# Fitting a nanobody to a Spy0128 family protein

How does a binder grip a surface made largely of small, polar side chains? This site on a Spy0128 family protein from Bacilli is rich in threonines, set along strands flanked by loops. Each offers a methyl group to pack against and a hydroxyl that is costly to bury without a partner.

Target: MTNTYKAAETKATITATKALNGSTLKDDQFEFELKEGAKVVGTAKNKADGTVTFEDITYTEVGEHEYTVTEKAGNEAGVTYDSKSYTVKVKVTDNGQGQLEATVTDNNPTITNTYKAAETKATITAKKY

Starting nanobody: QVQLQESGGGVVGPGGSLRLACAFSGRTDGIVLNAWFRQTPGEERDFVAAIVWSNGVTSYGDFVEGRFTITRDNAKNTVNLQMNFLKPEDTADYYCAALVIFPTGSPKTYWGQGTQVTVSS

Folding the sequences together gives this model.
């Protein structure tokens, strides 16, 4: 048996803020993916207050990780979905005291959808008279 | 690390208006989202309004129905809730909240102590 050094694991929490212009945001209205490369490593849905929280990611080794947060396209009528990808980076370092430490850069991107109702028929009705 | 202080609660008649304020102190540079919640005894907190600190985008709970407006003043570290056309069902303790995120550590929500709003004839 040999004793080897290994720093205690650490965790990072990646979040986003969801906004909906033109309508009221509801719990679980929109769905989001957290990806590392092509691999989906987490999913989440928004709360009415706009918060989106992915499950914690556990790290057992030093290293650098790049993630993208994206909203899954949906079919809700009147909604224009944000199609951008948002990069979040995690750097895991050893603090020299037996503990890994995660530093998260560009956490909590704001992801914004826009709702517009269809135009009314008021103009068409006026022309009939 | 972040302290929140609500003010502006009180008693008004139906149809009246109140303006709640929330002042932040401490390590406020990590605030990313501010919100108001309300609570009646024995119930969970209901979402009232939120504002994204960086760009000012707002959201509201369904029951607000256009009657409340959340605004911010980044220079004063304050968030306000203008409440118009108040109804008896708006009676509750109103809590300010801040979501704080730094590069290290987990995201954390801080809460104020609450301010009572009572709407009665």
């Amino acid at each position: 048996m040999t004793n080897t050094y290994k720093a205690a694991e650490t965790k990072a929490t990646i979040t986003a803020t969801k906004a909906l212009n033109g309508s009221t945001l509801k719990d679980d209205q929109f769905e989001f993916e957290l990806k590392e490369g092509a691999k989906v490593v987490g999913t989440a849905k928004n709360k009415a207050d706009g918060t989106v929280t992915f499950e914690d990611i556990t790290y057992t080794e030093v290293g650098e990780h790049e993630y993208t947060v994206t909203e899954k396209a949906g079919n809700e009528a009147g909604v224009t979905y944000d199609s951008k990808s948002y990069t979040v980076k995690v750097k895991v370092t050893d603090n020299g005291q037996g503990q890994l430490e995660a530093t998260v850069t560009d956490n909590n991107p704001t992801i914004t959808n826009t709702y517009k109702a269809a135009e009314t028929k008021a103009t068409i009705t006026a022309k009939k008279y | 690390q972040v302290q929140l202080q609500e003010s502006g609660g009180g008693v008004v008649g139906p149809g009246g208006s109140l303006r709640l304020a929330c002042a932040f102190s401490g390590r406020t540079d990590g605030i990313v989202l501010n919100a108001w919640f309300r609570q009646t005894p024995g119930e969970e907190r209901d979402f009232v309004a939120a504002i994204v600190w960086s760009n000012g985008v707002t959201s509201y709970g369904d029951f607000v129905e256009g009657r409340f407006t959340i605004t911010r003043d980044n220079a004063k570290n304050t968030v306000n809730l203008q409440m118009n056309f108040l109804k008896p069902e708006d009676t509750a303790d109103y809590y300010c909240a801040a979501l704080v995120i730094f590069p290290t550590g987990s995201p954390k929500t801080y809460w104020g102590q609450g301010t009572q709003v009572t709407v009665s004839s």

All structures here are predicted, and every verdict on binding is computed from them, not measured. Numbering is sequential along each chain rather than by an antibody scheme. Mutations are always in the binder, and each mutant is compared with the baseline, the best design so far.

## N55->F and P103->R

What do N55->F in CDR2 and P103->R in CDR3 do? Predicted affinity decreases sharply. Binder N55 only grazes target T110, but P103 shares a backbone hydrogen bond with target V104, which proline's rigidity may support. The mutant has no reliable pose to show which mutation matters.

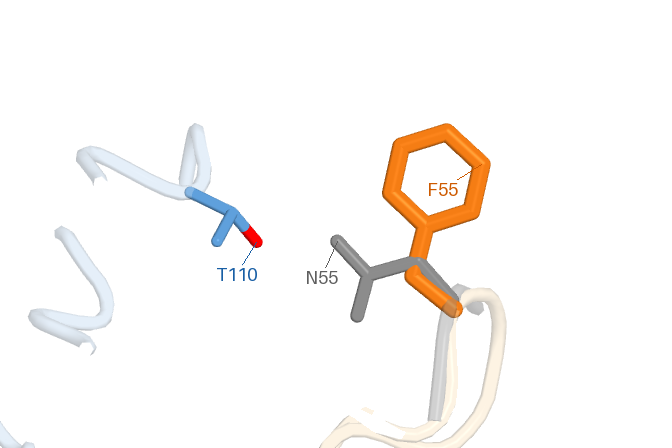
N55->F overlaid on the baseline pose by target T110, with the old side chain gray, the new one orange and target residues blue. Here and below, any dashes link polar atoms that lie close in one sampled model; some don't hold up in repeat predictions, and the text doesn't count them.

## L33->G and P103->E

How about L33->G in CDR1 with P103->E? The mutant ranks far worse, and its placement is uncertain. Glycine removes a side chain that brushes target T17, D49 and T51. Both charges have now fared badly at binder position 103, hinting that losing proline matters, though neither comes alone.

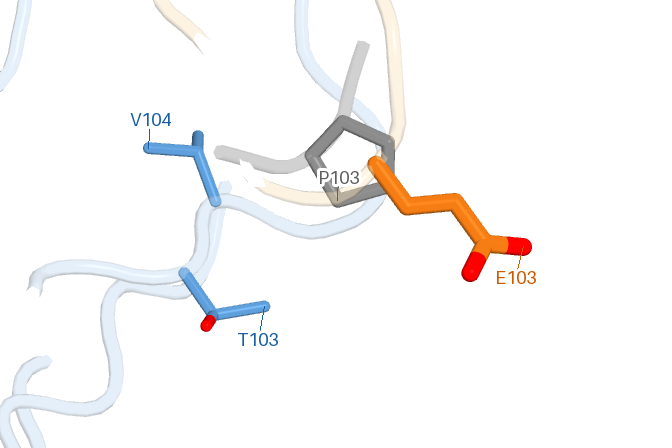
P103->E overlaid on the baseline pose by target T103 and V104.

## V57->Y and L99->Y

What follows from V57->Y in CDR2 and L99->Y in CDR3? The pair is predicted to improve binding and becomes the baseline.

Binder Y57 keeps valine's contact with target A19, adds packing on L20 and hydrogen-bonds to its backbone. Where leucine hardly reaches target T51, binder Y99 packs against it and hydrogen-bonds to target D49. A ring tipped with a hydroxyl plausibly suits that neighboring threonine and carboxylate, but either tyrosine could account for the gain.

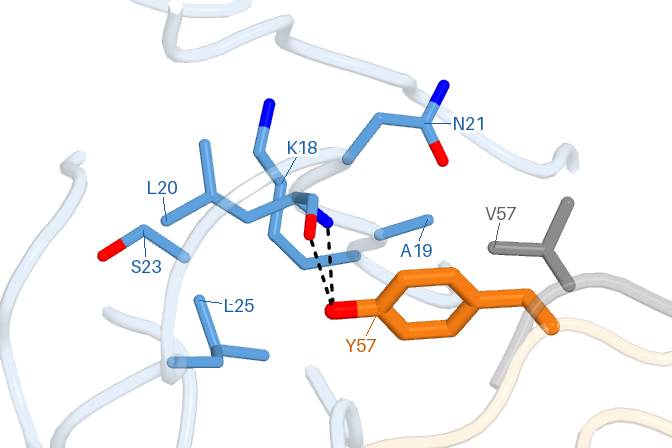
V57->Y beside target A19, L20 and N21.

## V32->I, L33->I and Y99->D

How do V32->I and L33->I in CDR1 fare with Y99->D? They are computed to be strongly unfavorable, with no dependable pose. The isoleucines modestly reshape side chains that make little contact. Aspartate is the likelier culprit, since it replaces the hydrogen-bond donor to target D49 with a like charge.

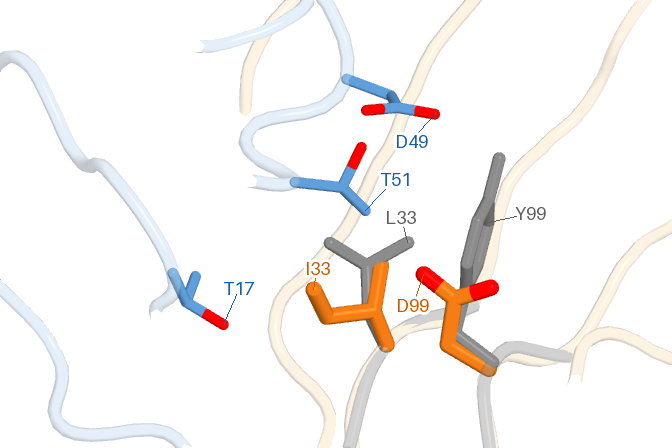
Y99->D and L33->I overlaid on the baseline pose by target T17, D49 and T51.

## Y57->V and T104->S

What happens with Y57->V and, in CDR3, T104->S? Predicted affinity decreases. Valine retains target A19 but gives up both interactions with L20. Serine, lacking threonine's methyl, stops packing on target T103 and just skims A102. Either loss could outweigh the contacts gained elsewhere.

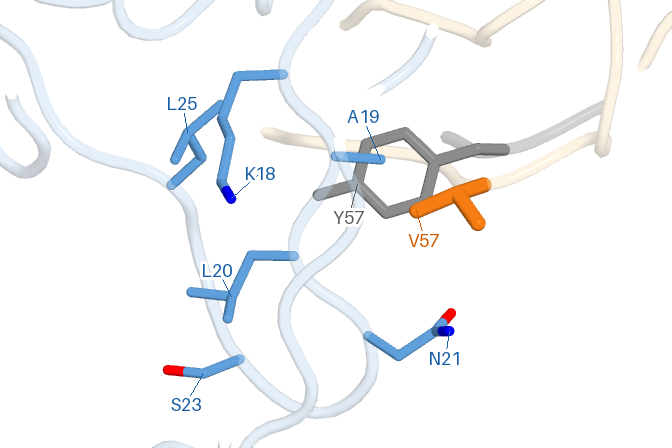
Y57->V beside target A19, L20 and N21.

## S54->G and S106->D

Where do S54->G in CDR2 and S106->D in CDR3 lead? They are predicted to impair binding greatly. Glycine loses a faint contact with target T110. Binder D106 gains a hydrogen bond to target T13 but sits near target D56, where repulsion may cost more than the bond supplies. Binder T104 also slips off target T103.

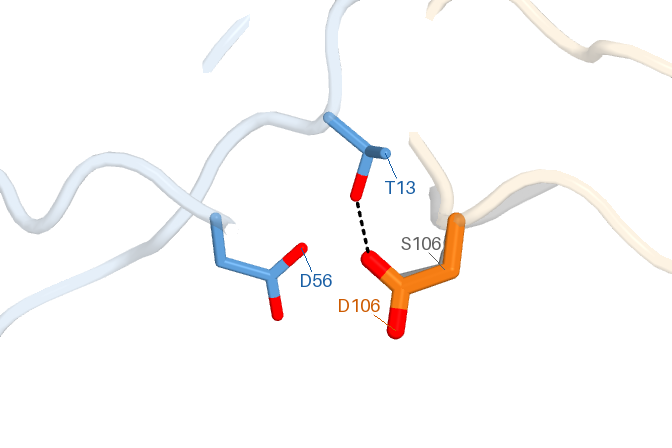
S106->D beside target T13 and D56.

## A50->V, S59->R and P103->S

What comes of A50->V and S59->R in CDR2 with P103->S? The mutant ranks far worse and cannot be placed confidently. In the baseline, binder A50 rests against target D49, and S59 hydrogen-bonds to the backbone of target A48. Larger residues may crowd that loop, and the proline is missing again.

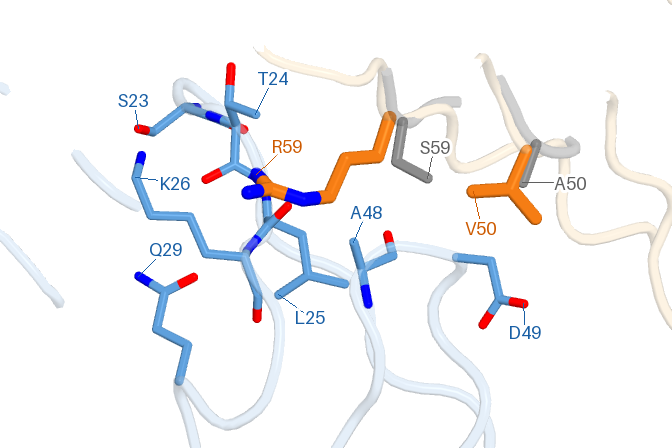
S59->R and A50->V overlaid on the baseline pose by target L25, A48 and D49.

## V32->I and Y57->A

What is the effect of V32->I with Y57->A? Predicted affinity is essentially unchanged, and the baseline stays. Binder I32 packs on target N108, which valine scarcely touches, while A57 loses target L20 and nearly leaves A19. Either the changes offset each other or Y57 contributes less than its contacts suggest.

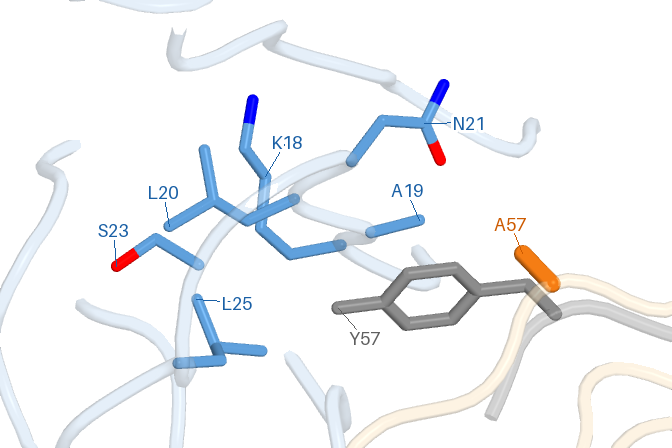
Y57->A beside target A19 and L20.

## Y57->F and S106->N

How does Y57->F perform with S106->N? The combination is computed to be unfavorable. Without the hydroxyl, the ring loses its bond to target L20 and lies against A19, N21 and T112. Binder N106 hydrogen-bonds to target T13 without aspartate's charge. The contacts do not clearly explain the decline, especially since the alanine mutant also lacks the L20 bond.

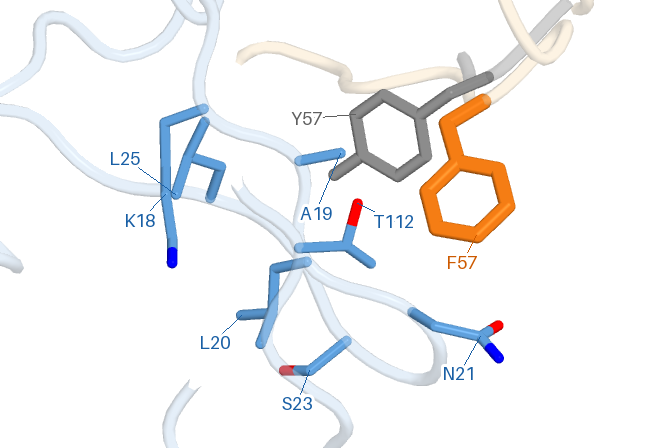
Y57->F beside target A19, L20, N21 and T112.

## S59->T, Y99->N and T104->R

What about S59->T, Y99->N and T104->R together? Predicted affinity decreases steeply, and no trustworthy pose emerges. Threonine preserves the hydroxyl at binder position 59, so the other mutations seem more disruptive. Asparagine probably cannot span target D49 and T51 as tyrosine does, and arginine replaces a compact partner for target T103 with a long, charged one.

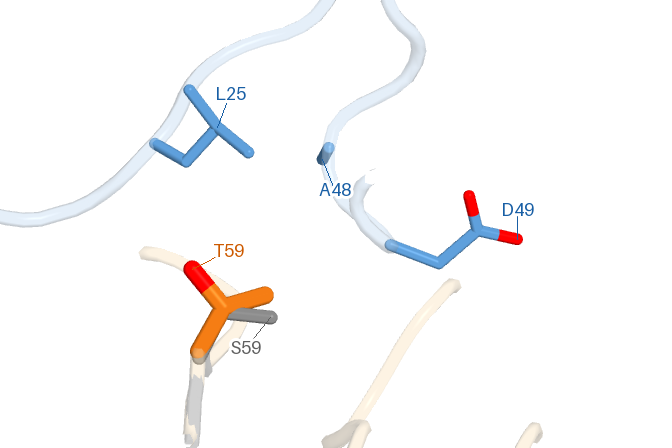
S59->T overlaid on the baseline pose by target L25, A48 and D49.

## Y57->V, S59->T and I101->V

What results from Y57->V and S59->T with I101->V in CDR3? The mutant ranks better, and all three carry forward into the baseline.

Binder V57 trades target L20 for N21 while keeping A19. Binder T59 moves the backbone hydrogen bond from target A48 to L25 and also packs there, as its extra methyl might allow. The shorter V101 keeps target N108 and exchanges T15 for N107. Elsewhere, binder S54 and N55 hydrogen-bond to target T110 and T112, respectively.

The gain may reflect a collective resettling. Since Y57->V appears in both a better and a worse mutant, its companions evidently matter.

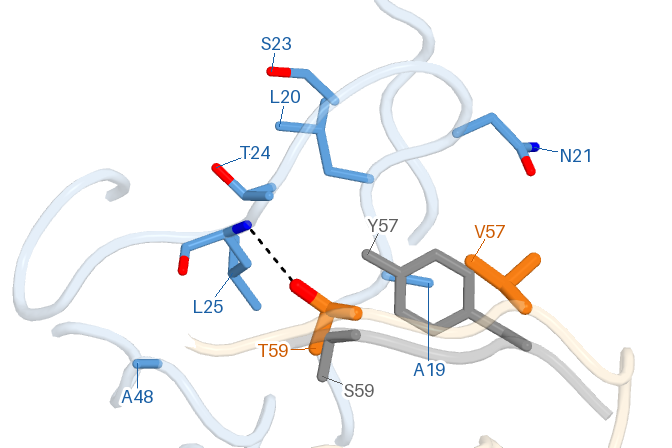
Y57->V and S59->T beside target A19, N21, L25 and A48.

## V52->L, V57->T and P107->A

How do V52->L and V57->T in CDR2 combine with P107->A in CDR3? They are computed to be highly unfavorable, leaving the pose unresolved. All three alter packing residues: binder V52 meets target T17, V57 meets A19 and N21, and P107 meets T13 and T15. Added length, added polarity or a lost ring could each spoil the fit.

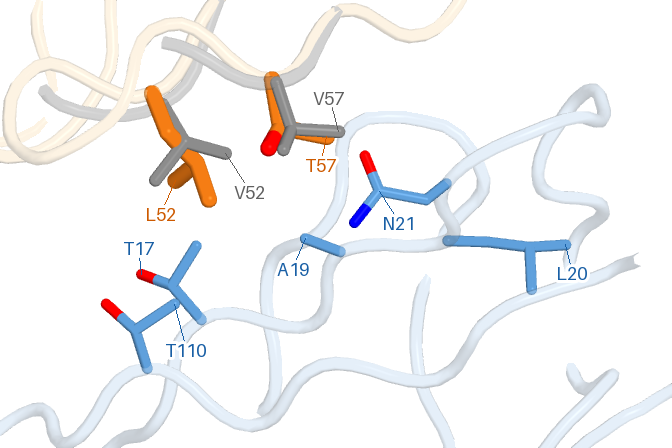
V52->L and V57->T overlaid on the baseline pose by target T17, A19 and N21.

## L33->Y, Y99->I and S106->R

What do L33->Y, Y99->I and S106->R bring? The model predicts severely impaired binding and offers no firm pose. Isoleucine cannot reproduce the hydrogen bond to target D49. Tyrosine may be too bulky beside target T17 and T51, and arginine's part near target T13 is unknown.

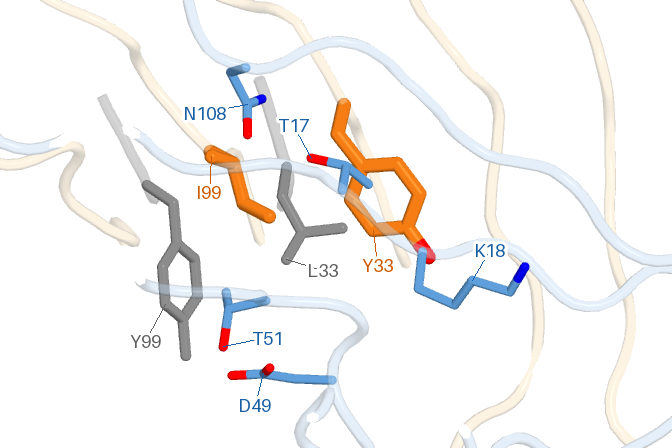
L33->Y and Y99->I with target T17, D49 and T51.

## L33->F and A50->N

How does L33->F with A50->N compare? It ranks far worse, without a credible pose. Both mutations enlarge side chains next to target D49, so crowding is a reasonable guess, even with Y99 intact.

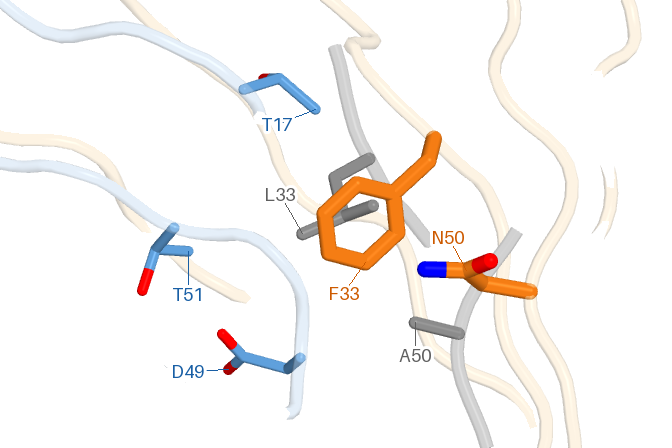
L33->F and A50->N with target T17, D49 and T51.

## L33->I and W53->R

What happens when L33->I accompanies W53->R in CDR2? Predicted affinity increases, making this the baseline.

Binder I33 packs on target T17, G50 and T51, where leucine makes only glancing contact, and Y99 now also packs on target D49. Branching closer to the backbone may fit this spot better. Neither W53 nor R53 touches the target consistently, so the contacts point to isoleucine, though an indirect effect of arginine remains possible. The earlier poor result with L33->I probably reflects its companions, particularly Y99->D.

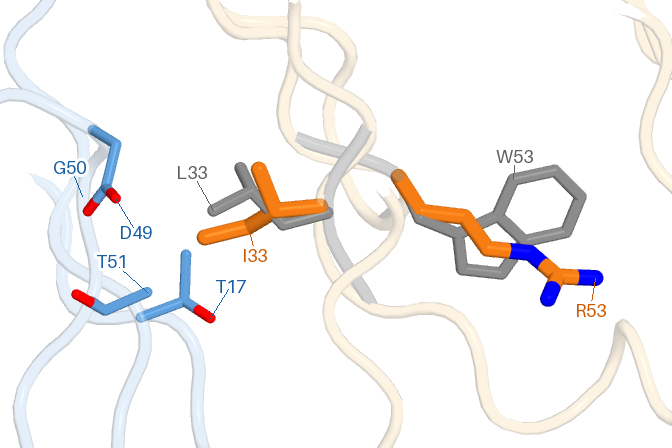
L33->I and W53->R with target T17, D49, G50 and T51.

## The overall best design

Final nanobody: QVQLQESGGGVVGPGGSLRLACAFSGRTDGIVINAWFRQTPGEERDFVAAIVRSNGVTTYGDFVEGRFTITRDNAKNTVNLQMNFLKPEDTADYYCAAYVVFPTGSPKTYWGQGTQVTVSS

This design carries L33->I, W53->R, S59->T, L99->Y and I101->V, with position 57 back at valine. It ranks far better than the start, and its predicted interface is confident.

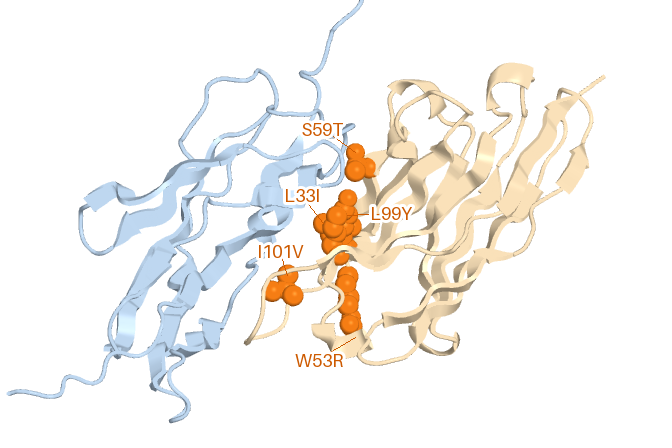
The final complex, with the target pale blue, the binder pale orange and side chains that differ from the start as orange spheres.

## What this target wants

Around target T17, D49 and T51, the predictions favor tyrosine at binder position 99 for hydrogen bonding and packing, supported by compact I33, A50 and V52. Framework F47 covers target A48 and D49, and framework D62 forms a salt bridge with target K26.

Elsewhere they favor modest side chains. Binder S54, N55 and T59 hydrogen-bond to target T110, T112 and the L25 backbone, respectively, while binder V32, V57 and V101 supply packing. In CDR3, P103 bonds to the backbone of target V104, T104 packs on target T103, and P107 covers target T13 and T15.

The predictions argue against replacing those prolines or Y99, putting glycine or aromatics at binder position 33, enlarging A50, or placing acids near target D49 and D56. Because every mutant combines mutations, these preferences remain inferences about individual positions.